Designing a minibinder against PTS fructose transporter subunit IIA

Target, from a Gammaproteobacteria bacterium: MDIESILVAERTFADIETTSKKRAIEKASDLISSVESGFNAQQLYNNLIAREKLGPTAIGNGIAIPHCRIACSSTIGSLFRLSSGIDFGALDDLPVRIMFVLLVPQHETADHLRTLAMLARKFESEMYRNGLLEAQDSRELFEMALVDNEEMLHPNVAS

Starting binder: NKKKKRREKIYRRAKVLLILFGDLDFSFEELAEAAAEVYGEHDEEIIEEWAAVFYELKKEQEKQ

Predicted structure:
Amino acid sequence: MDIESILVAERTFADIETTSKKRAIEKASDLISSVESGFNAQQLYNNLIAREKLGPTAIGNGIAIPHCRIACSSTIGSLFRLSSGIDFGALDDLPVRIMFVLLVPQHETADHLRTLAMLARKFESEMYRNGLLEAQDSRELFEMALVDNEEMLHPNVAS
Amino acid sequence: NKKKKRREKIYRRAKVLLILFGDLDFSFEELAEAAAEVYGEHDEEIIEEWAAVFYELKKEQEKQ
């Protein structure tokens, strides 16, 4: 699974102004529900915050991946660039500028693991992260999110 | 050597993945298979190494 299969331009938002983790997640919930008919904003918020209370979803390098299971037919990704760094409690103490919200079907188990791992791998790339931060608007942010930043041609080759 | 560098990469990556996976109801083998698949090699030795690292890190978290 790659990011193109779960992300669309209409769920990609540059320059989201917010002051806290909770407000960032609340804004994301509002925006996702405004684009996707079938989600209630309060339900999205409650599910995402419930996951966040178990431990921060910040993975370092300015990235957070808030996620939860919810009633949906397929995995849904949404990408938010925050206009300023927000404290998400990351282990590396860096504020979050990129928030990727992942919503997964309640019965889809293998997709959860592969999708979360795929996102973590993509966000390892400094070139990828810089491309997202340098994007001029939401459309370019979406285009940059889809760039295939093959990090290594050789990590899969047995020696 | 290359094996030591691979272990260090797995450790670093597993810390991140456990943040994302840690509250999901999956076995360490399931986590390791997904991680190995995504990061490249679905070699049994590599899957076992991922599983061992996940177990070790989870044990350390429970001590704290």

The site centres on a target helix running from about L113 to E124, beside a patch formed by I59, I65 and H67. The binder's first helix sets V16, I19 and L20 against that patch and F21 against target L113 and L116. Its second helix lays L31, A34, V38 and Y39 along the target helix. At the edges, binder R13 pairs with target E124, and binder D23 with target R51.

All structures here are computed, and every statement about binding is a prediction from a modelled interface rather than a measurement. Each mutant adds binder substitutions to the best design so far and is compared with it.

1. L24F+F26L is predicted to impair binding severely. The larger F24 packs against target T109, H112 and L116, while L26 keeps target L113 but loses T109. The binder shifts, and its L17 and L31 leave the target helix, which may outweigh the new packing.

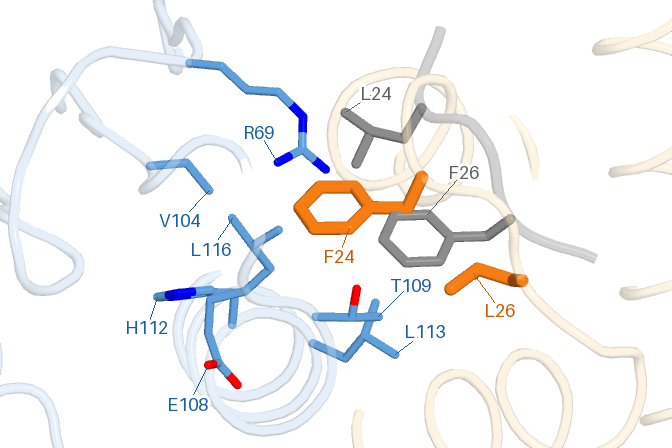
L24F+F26L near target T109, H112, L113 and L116, with old side chains gray, new ones orange and target residues blue. The close-ups each come from a single predicted structure, whose polar contacts are dashed; the discussion ignores those that don't recur across predictions.

2. With R13K+V38M, predicted affinity falls sharply. Lysine keeps the salt bridge to target E124 but loses arginine's packing there. The longer M38 trades target R114 for M118 and adds a backbone hydrogen bond to R121. These modest changes do not clearly explain so large a drop.

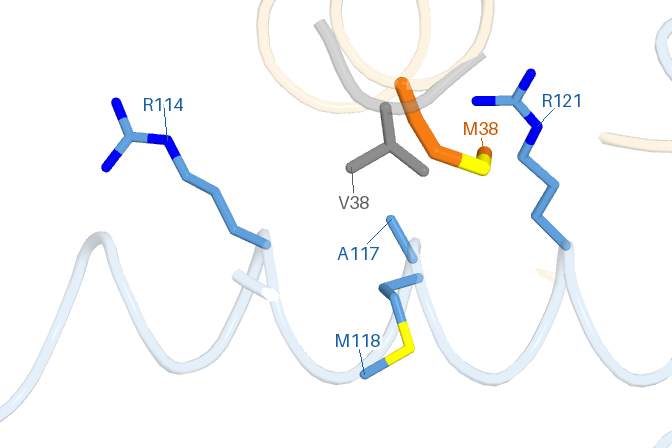
V38M beside target R114, A117, M118 and R121.

3. L20R+L31I makes the modelled interaction much weaker, and the binder cannot be placed reliably. L20 had nestled among target I59, I65, H67 and L116, a mostly nonpolar pocket that probably resists a charge. L31I also alters a contact with target L113, so the blame may be shared.

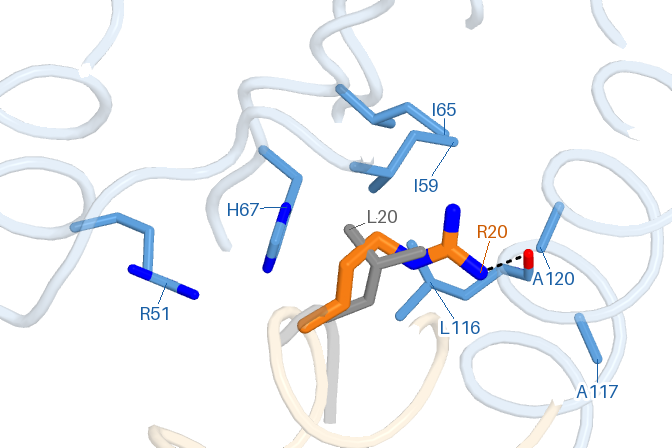
L20R near target I59, I65, H67 and L116.

4. R13L+L31V is predicted to diminish binding greatly. Leucine still touches target E124 but cannot form a salt bridge, and the shorter V31 only grazes target L113. Binder Y39 also loses its packing against E124.

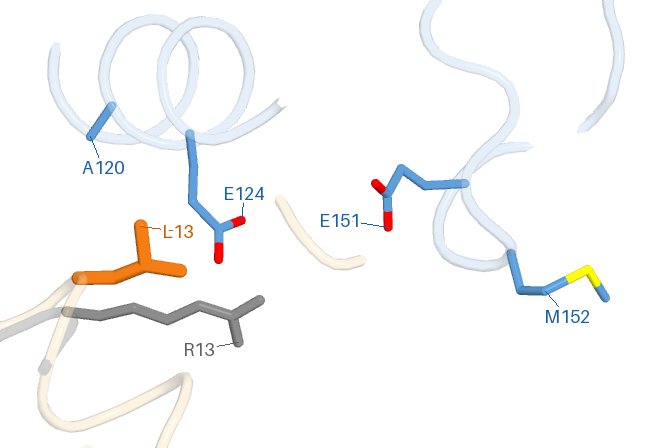
R13L near target A120 and E124.

5. L20F+Y39F scores far below the starting design in predicted binding, with no dependable placement. A rigid ring may be too bulky for the L20 pocket, and F39 lacks the hydroxyl that bonded to target E124.

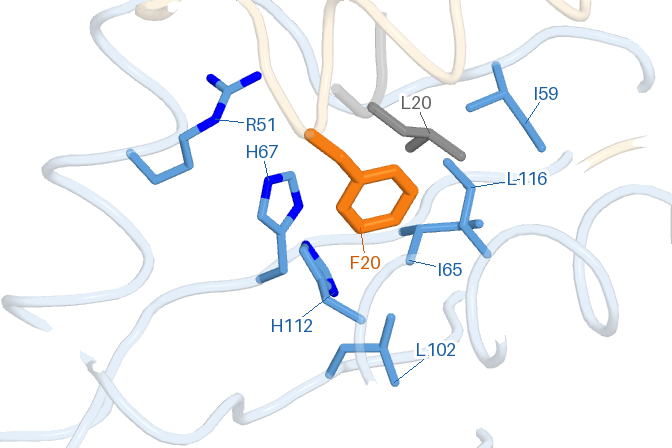
L20F near target I59, I65, H67 and L116.

6. V16P+L31P is predicted to improve binding. P16 keeps the contact with target I59, and P31 the one with target L113. The binder resettles: A34 gains target R114 and V38 gains target M118, while F26 lets go and R13 loses its packing on target E124. Proline often suits the start of a helix, where position 31 lies, but tends to bend one farther in. The prolines may therefore act through backbone shape, though neither is tested alone. Both are carried forward.

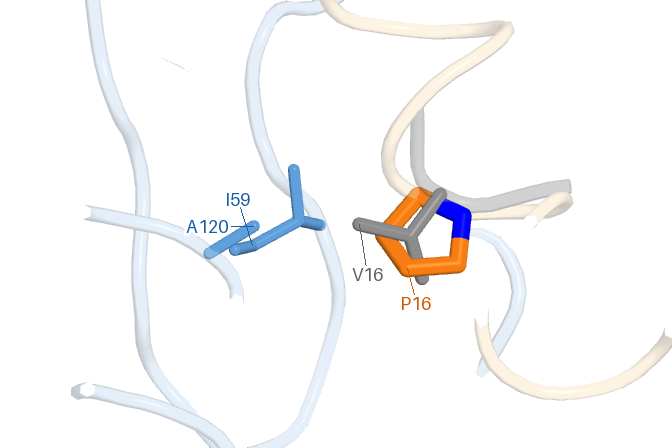
V16P near target I59 and A120.

7. A36S+K63R leaves predicted affinity about the same. Neither position, in the second and third helices, holds a steady target contact before or after. Binder R13 regains packing on target E124 while Y39 loses its hydrogen bond there. The pair is not kept.

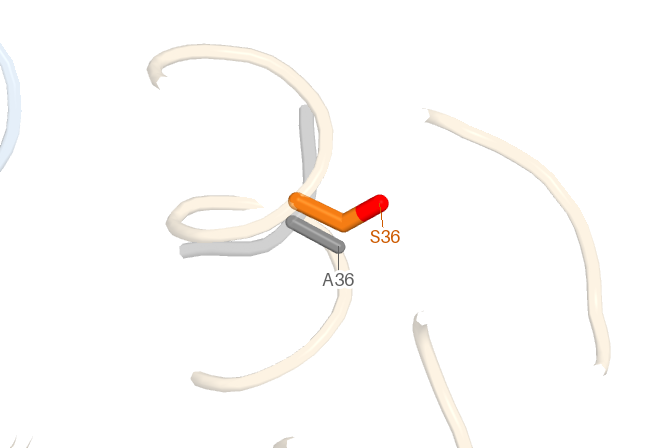
A36S, with no target residue close enough to draw.

8. E30Q+E62A makes no clear difference to modelled binding. Loop residue 30 only brushes target L113, and as glutamine A110 too, while binder position 62 has no lasting contact. Neither charge seems important, and neither substitution is kept.

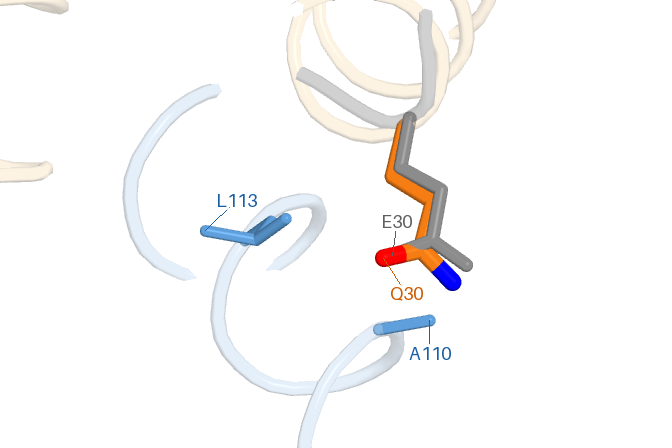
E30Q near target A110 and L113.

9. Predicted affinity falls steeply with E30Q+Y39M. Q30 stays at the fringe, while M39 packs on target R121 but cannot make tyrosine's hydrogen bond to E124. Since E30Q was tolerated in mutant 8, Y39M is the likelier cause. Mutant 7 lost that bond at no clear cost, however, so the ring may matter too.

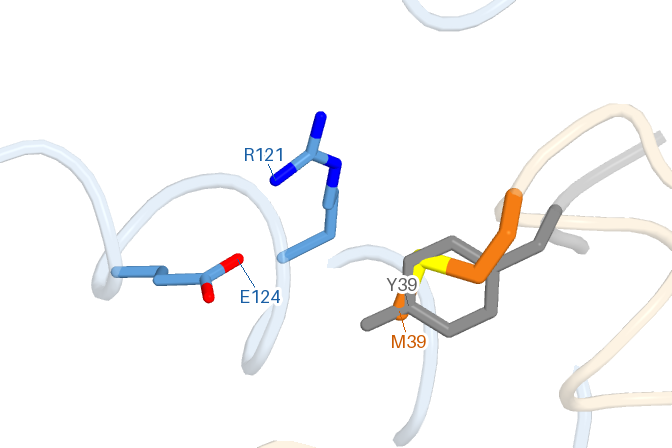
Y39M beside target R121 and E124.

10. L24E+Y39M is predicted to impair binding. Position 24 has no steady contact as either residue, and M39 again gives up the bond to target E124. Binder R13 gains packing on E124 and V38 a backbone hydrogen bond to target R121, perhaps making this loss milder than the previous one.

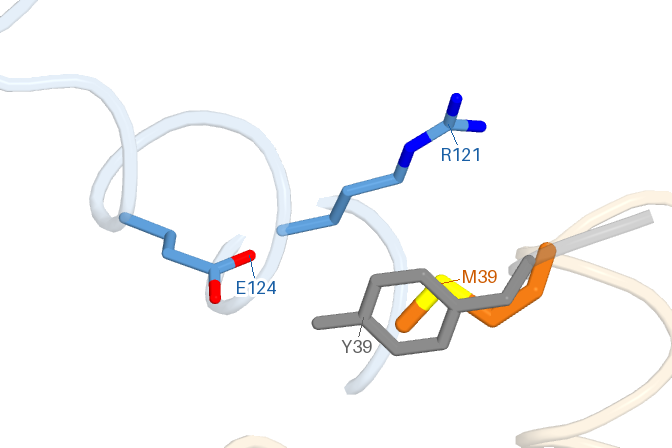
Y39M with target R121 and E124.

11. With P16G+F21T, the modelled interaction gets far weaker and no convincing complex forms. Glycine removes the side chain resting on target I59, and threonine replaces the ring covering target L113 and L116. Both plausibly strip nonpolar surface from the centre of the interface.

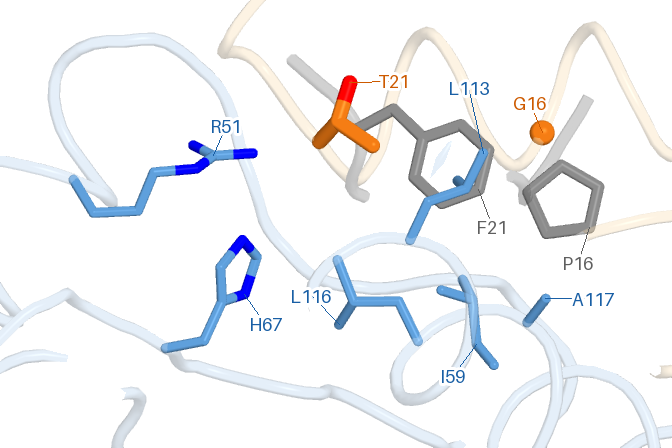
F21T+P16G near target I59, L113 and L116.

12. L20A+P31D is predicted to diminish binding drastically, leaving the binder's position uncertain. Alanine would leave the target's I59 and I65 pocket largely empty, and aspartate would put a charge against target L113.

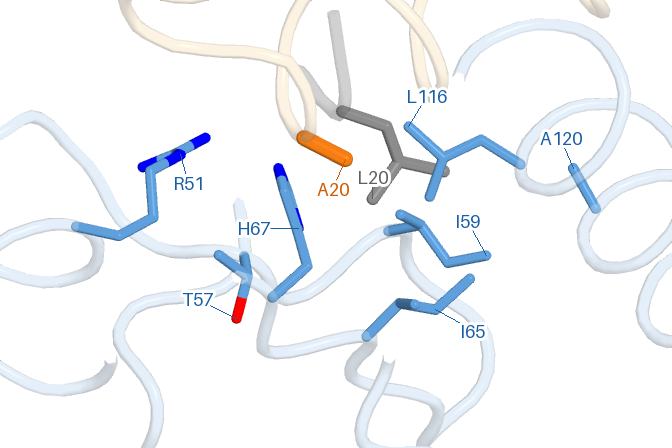
L20A near target I59, I65, H67 and L116.

13. G22H+D23G is predicted to boost binding. In the loop after the first helix, G22 had only skimmed target R51, whereas H22 packs against target L54. D23 no longer held its original salt bridge, so there was no steady contact to lose. Binder L24 now packs on target H112 and L113, and F26 returns to L113. The new side chain and the relocated glycine may together seat the loop better. Both join the prolines in the best design so far.

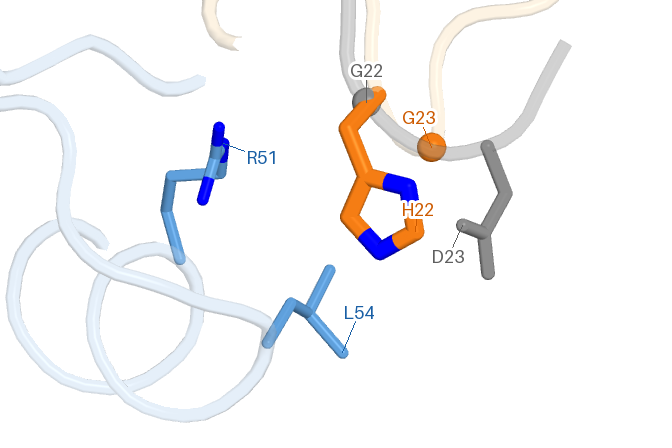
G22H+D23G near target R51 and L54.

14. Y11R+F54D scores far below the best design so far in predicted affinity. Neither binder position has a steady target contact, yet binder R12 and R13 lose their salt bridges to target E124, and I19 leaves target T57. Replacing aromatics with charges may disturb the packing of the binder's own helices.

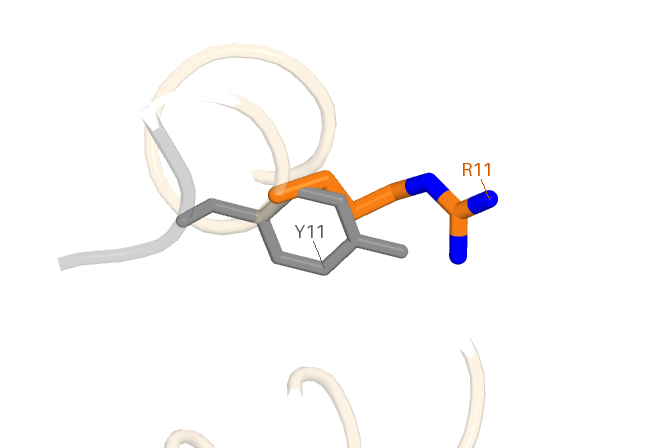
Y11R, with no target residue near enough to be shown.

15. E30Q+A35L is predicted to impair binding heavily. Q30 packs on target L113 and L35 makes no steady contact, but binder E29 loses its packing on target A110 and D111 and its hydrogen bond to the H112 backbone. E30Q was tolerated on an earlier design, so the bulkier L35 is the main suspect, perhaps crowding the binder's fold.

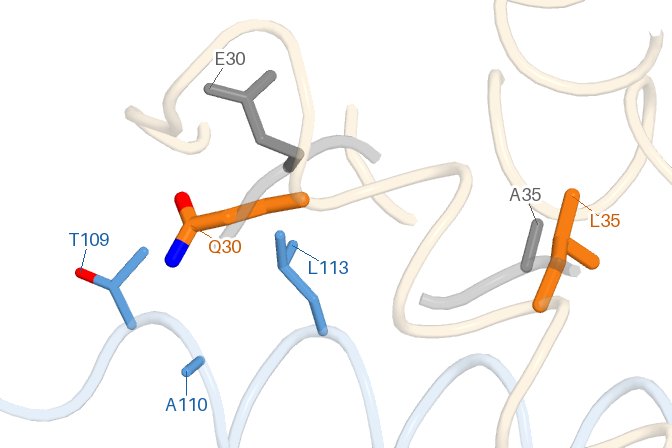
E30Q+A35L near target T109, A110 and L113.

16. E29Q+V38T makes predicted affinity fall a long way. E29 had hydrogen-bonded to the backbone of target H112, L113 and R114 and formed a salt bridge with R114. A carboxylate suits the exposed backbone NH groups at the start of a helix, and neutral Q29 holds none of these contacts. The more polar T38 also loses target R114 and M118, so both substitutions may contribute.

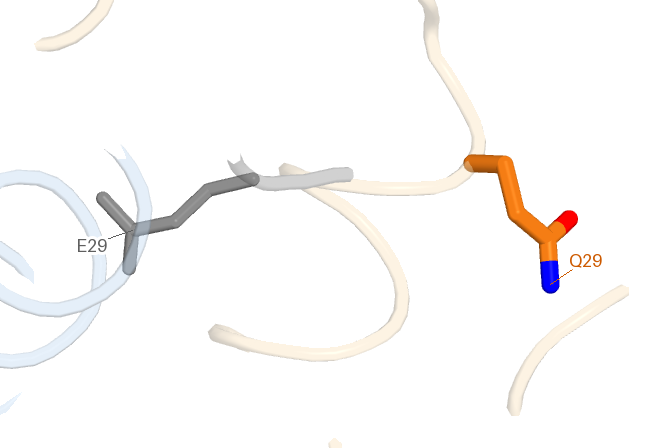
E29Q, with the old binder laid onto the new pose and no target residue close enough to draw.

17. The modelled interaction gets much weaker with L20M+A34I. M20 keeps most of leucine's contacts but loses its packing on target H67. I34 touches target L113 and R114 as alanine did, yet binder E29 loses its hold on target D111 and H112. The extra bulk at 34 may pry that loop away.

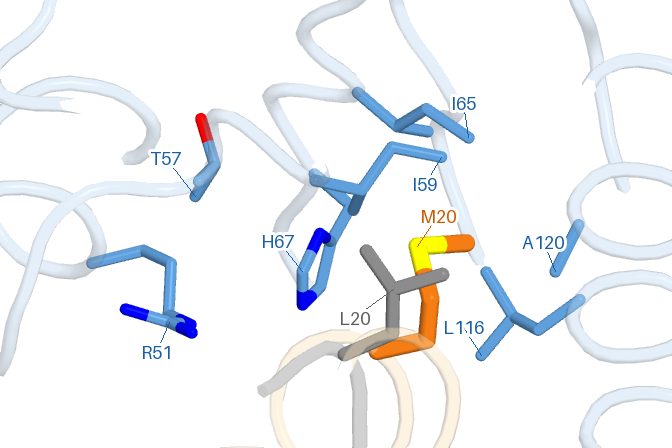
L20M near target I59, I65, H67 and L116.

The best design overall is mutant 13, which carries V16P+G22H+D23G+L31P and is predicted to bind far better than the start.

Final binder: NKKKKRREKIYRRAKPLLILFHGLDFSFEEPAEAAAEVYGEHDEEIIEEWAAVFYELKKEQEKQ

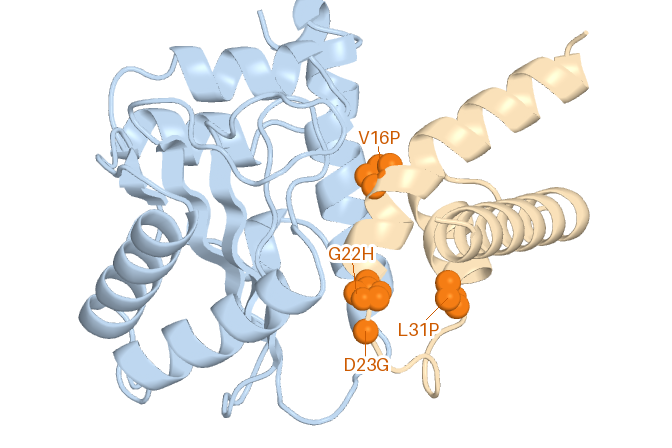
The final complex, with the target pale blue, the binder pale orange and side chains that differ from the start as orange spheres.

The predictions favor a nonpolar centre: binder L20 in the pocket of target I59, I65, H67 and L116, with P16 and I19 on I59 and F21 over L113 and L116. Every mutant replacing L20 fares much worse, although each carries a second substitution. Along the target helix, the models prefer compact P31, A34 and V38, and in the loop they favor H22 against target L54, followed by G23.

Around that centre, the predictions favor complementary polar groups. Binder E29 caps the target helix and, with E37, pairs with target R114. At the far end, binder R12, R13 and Y39 meet target E124. The changes to avoid appear to be neutralizing E29, removing the Y39 side chain's ring or hydroxyl, adding bulk at 34 or 35, and putting charges in the nonpolar centre or in place of the binder's Y11 and F54.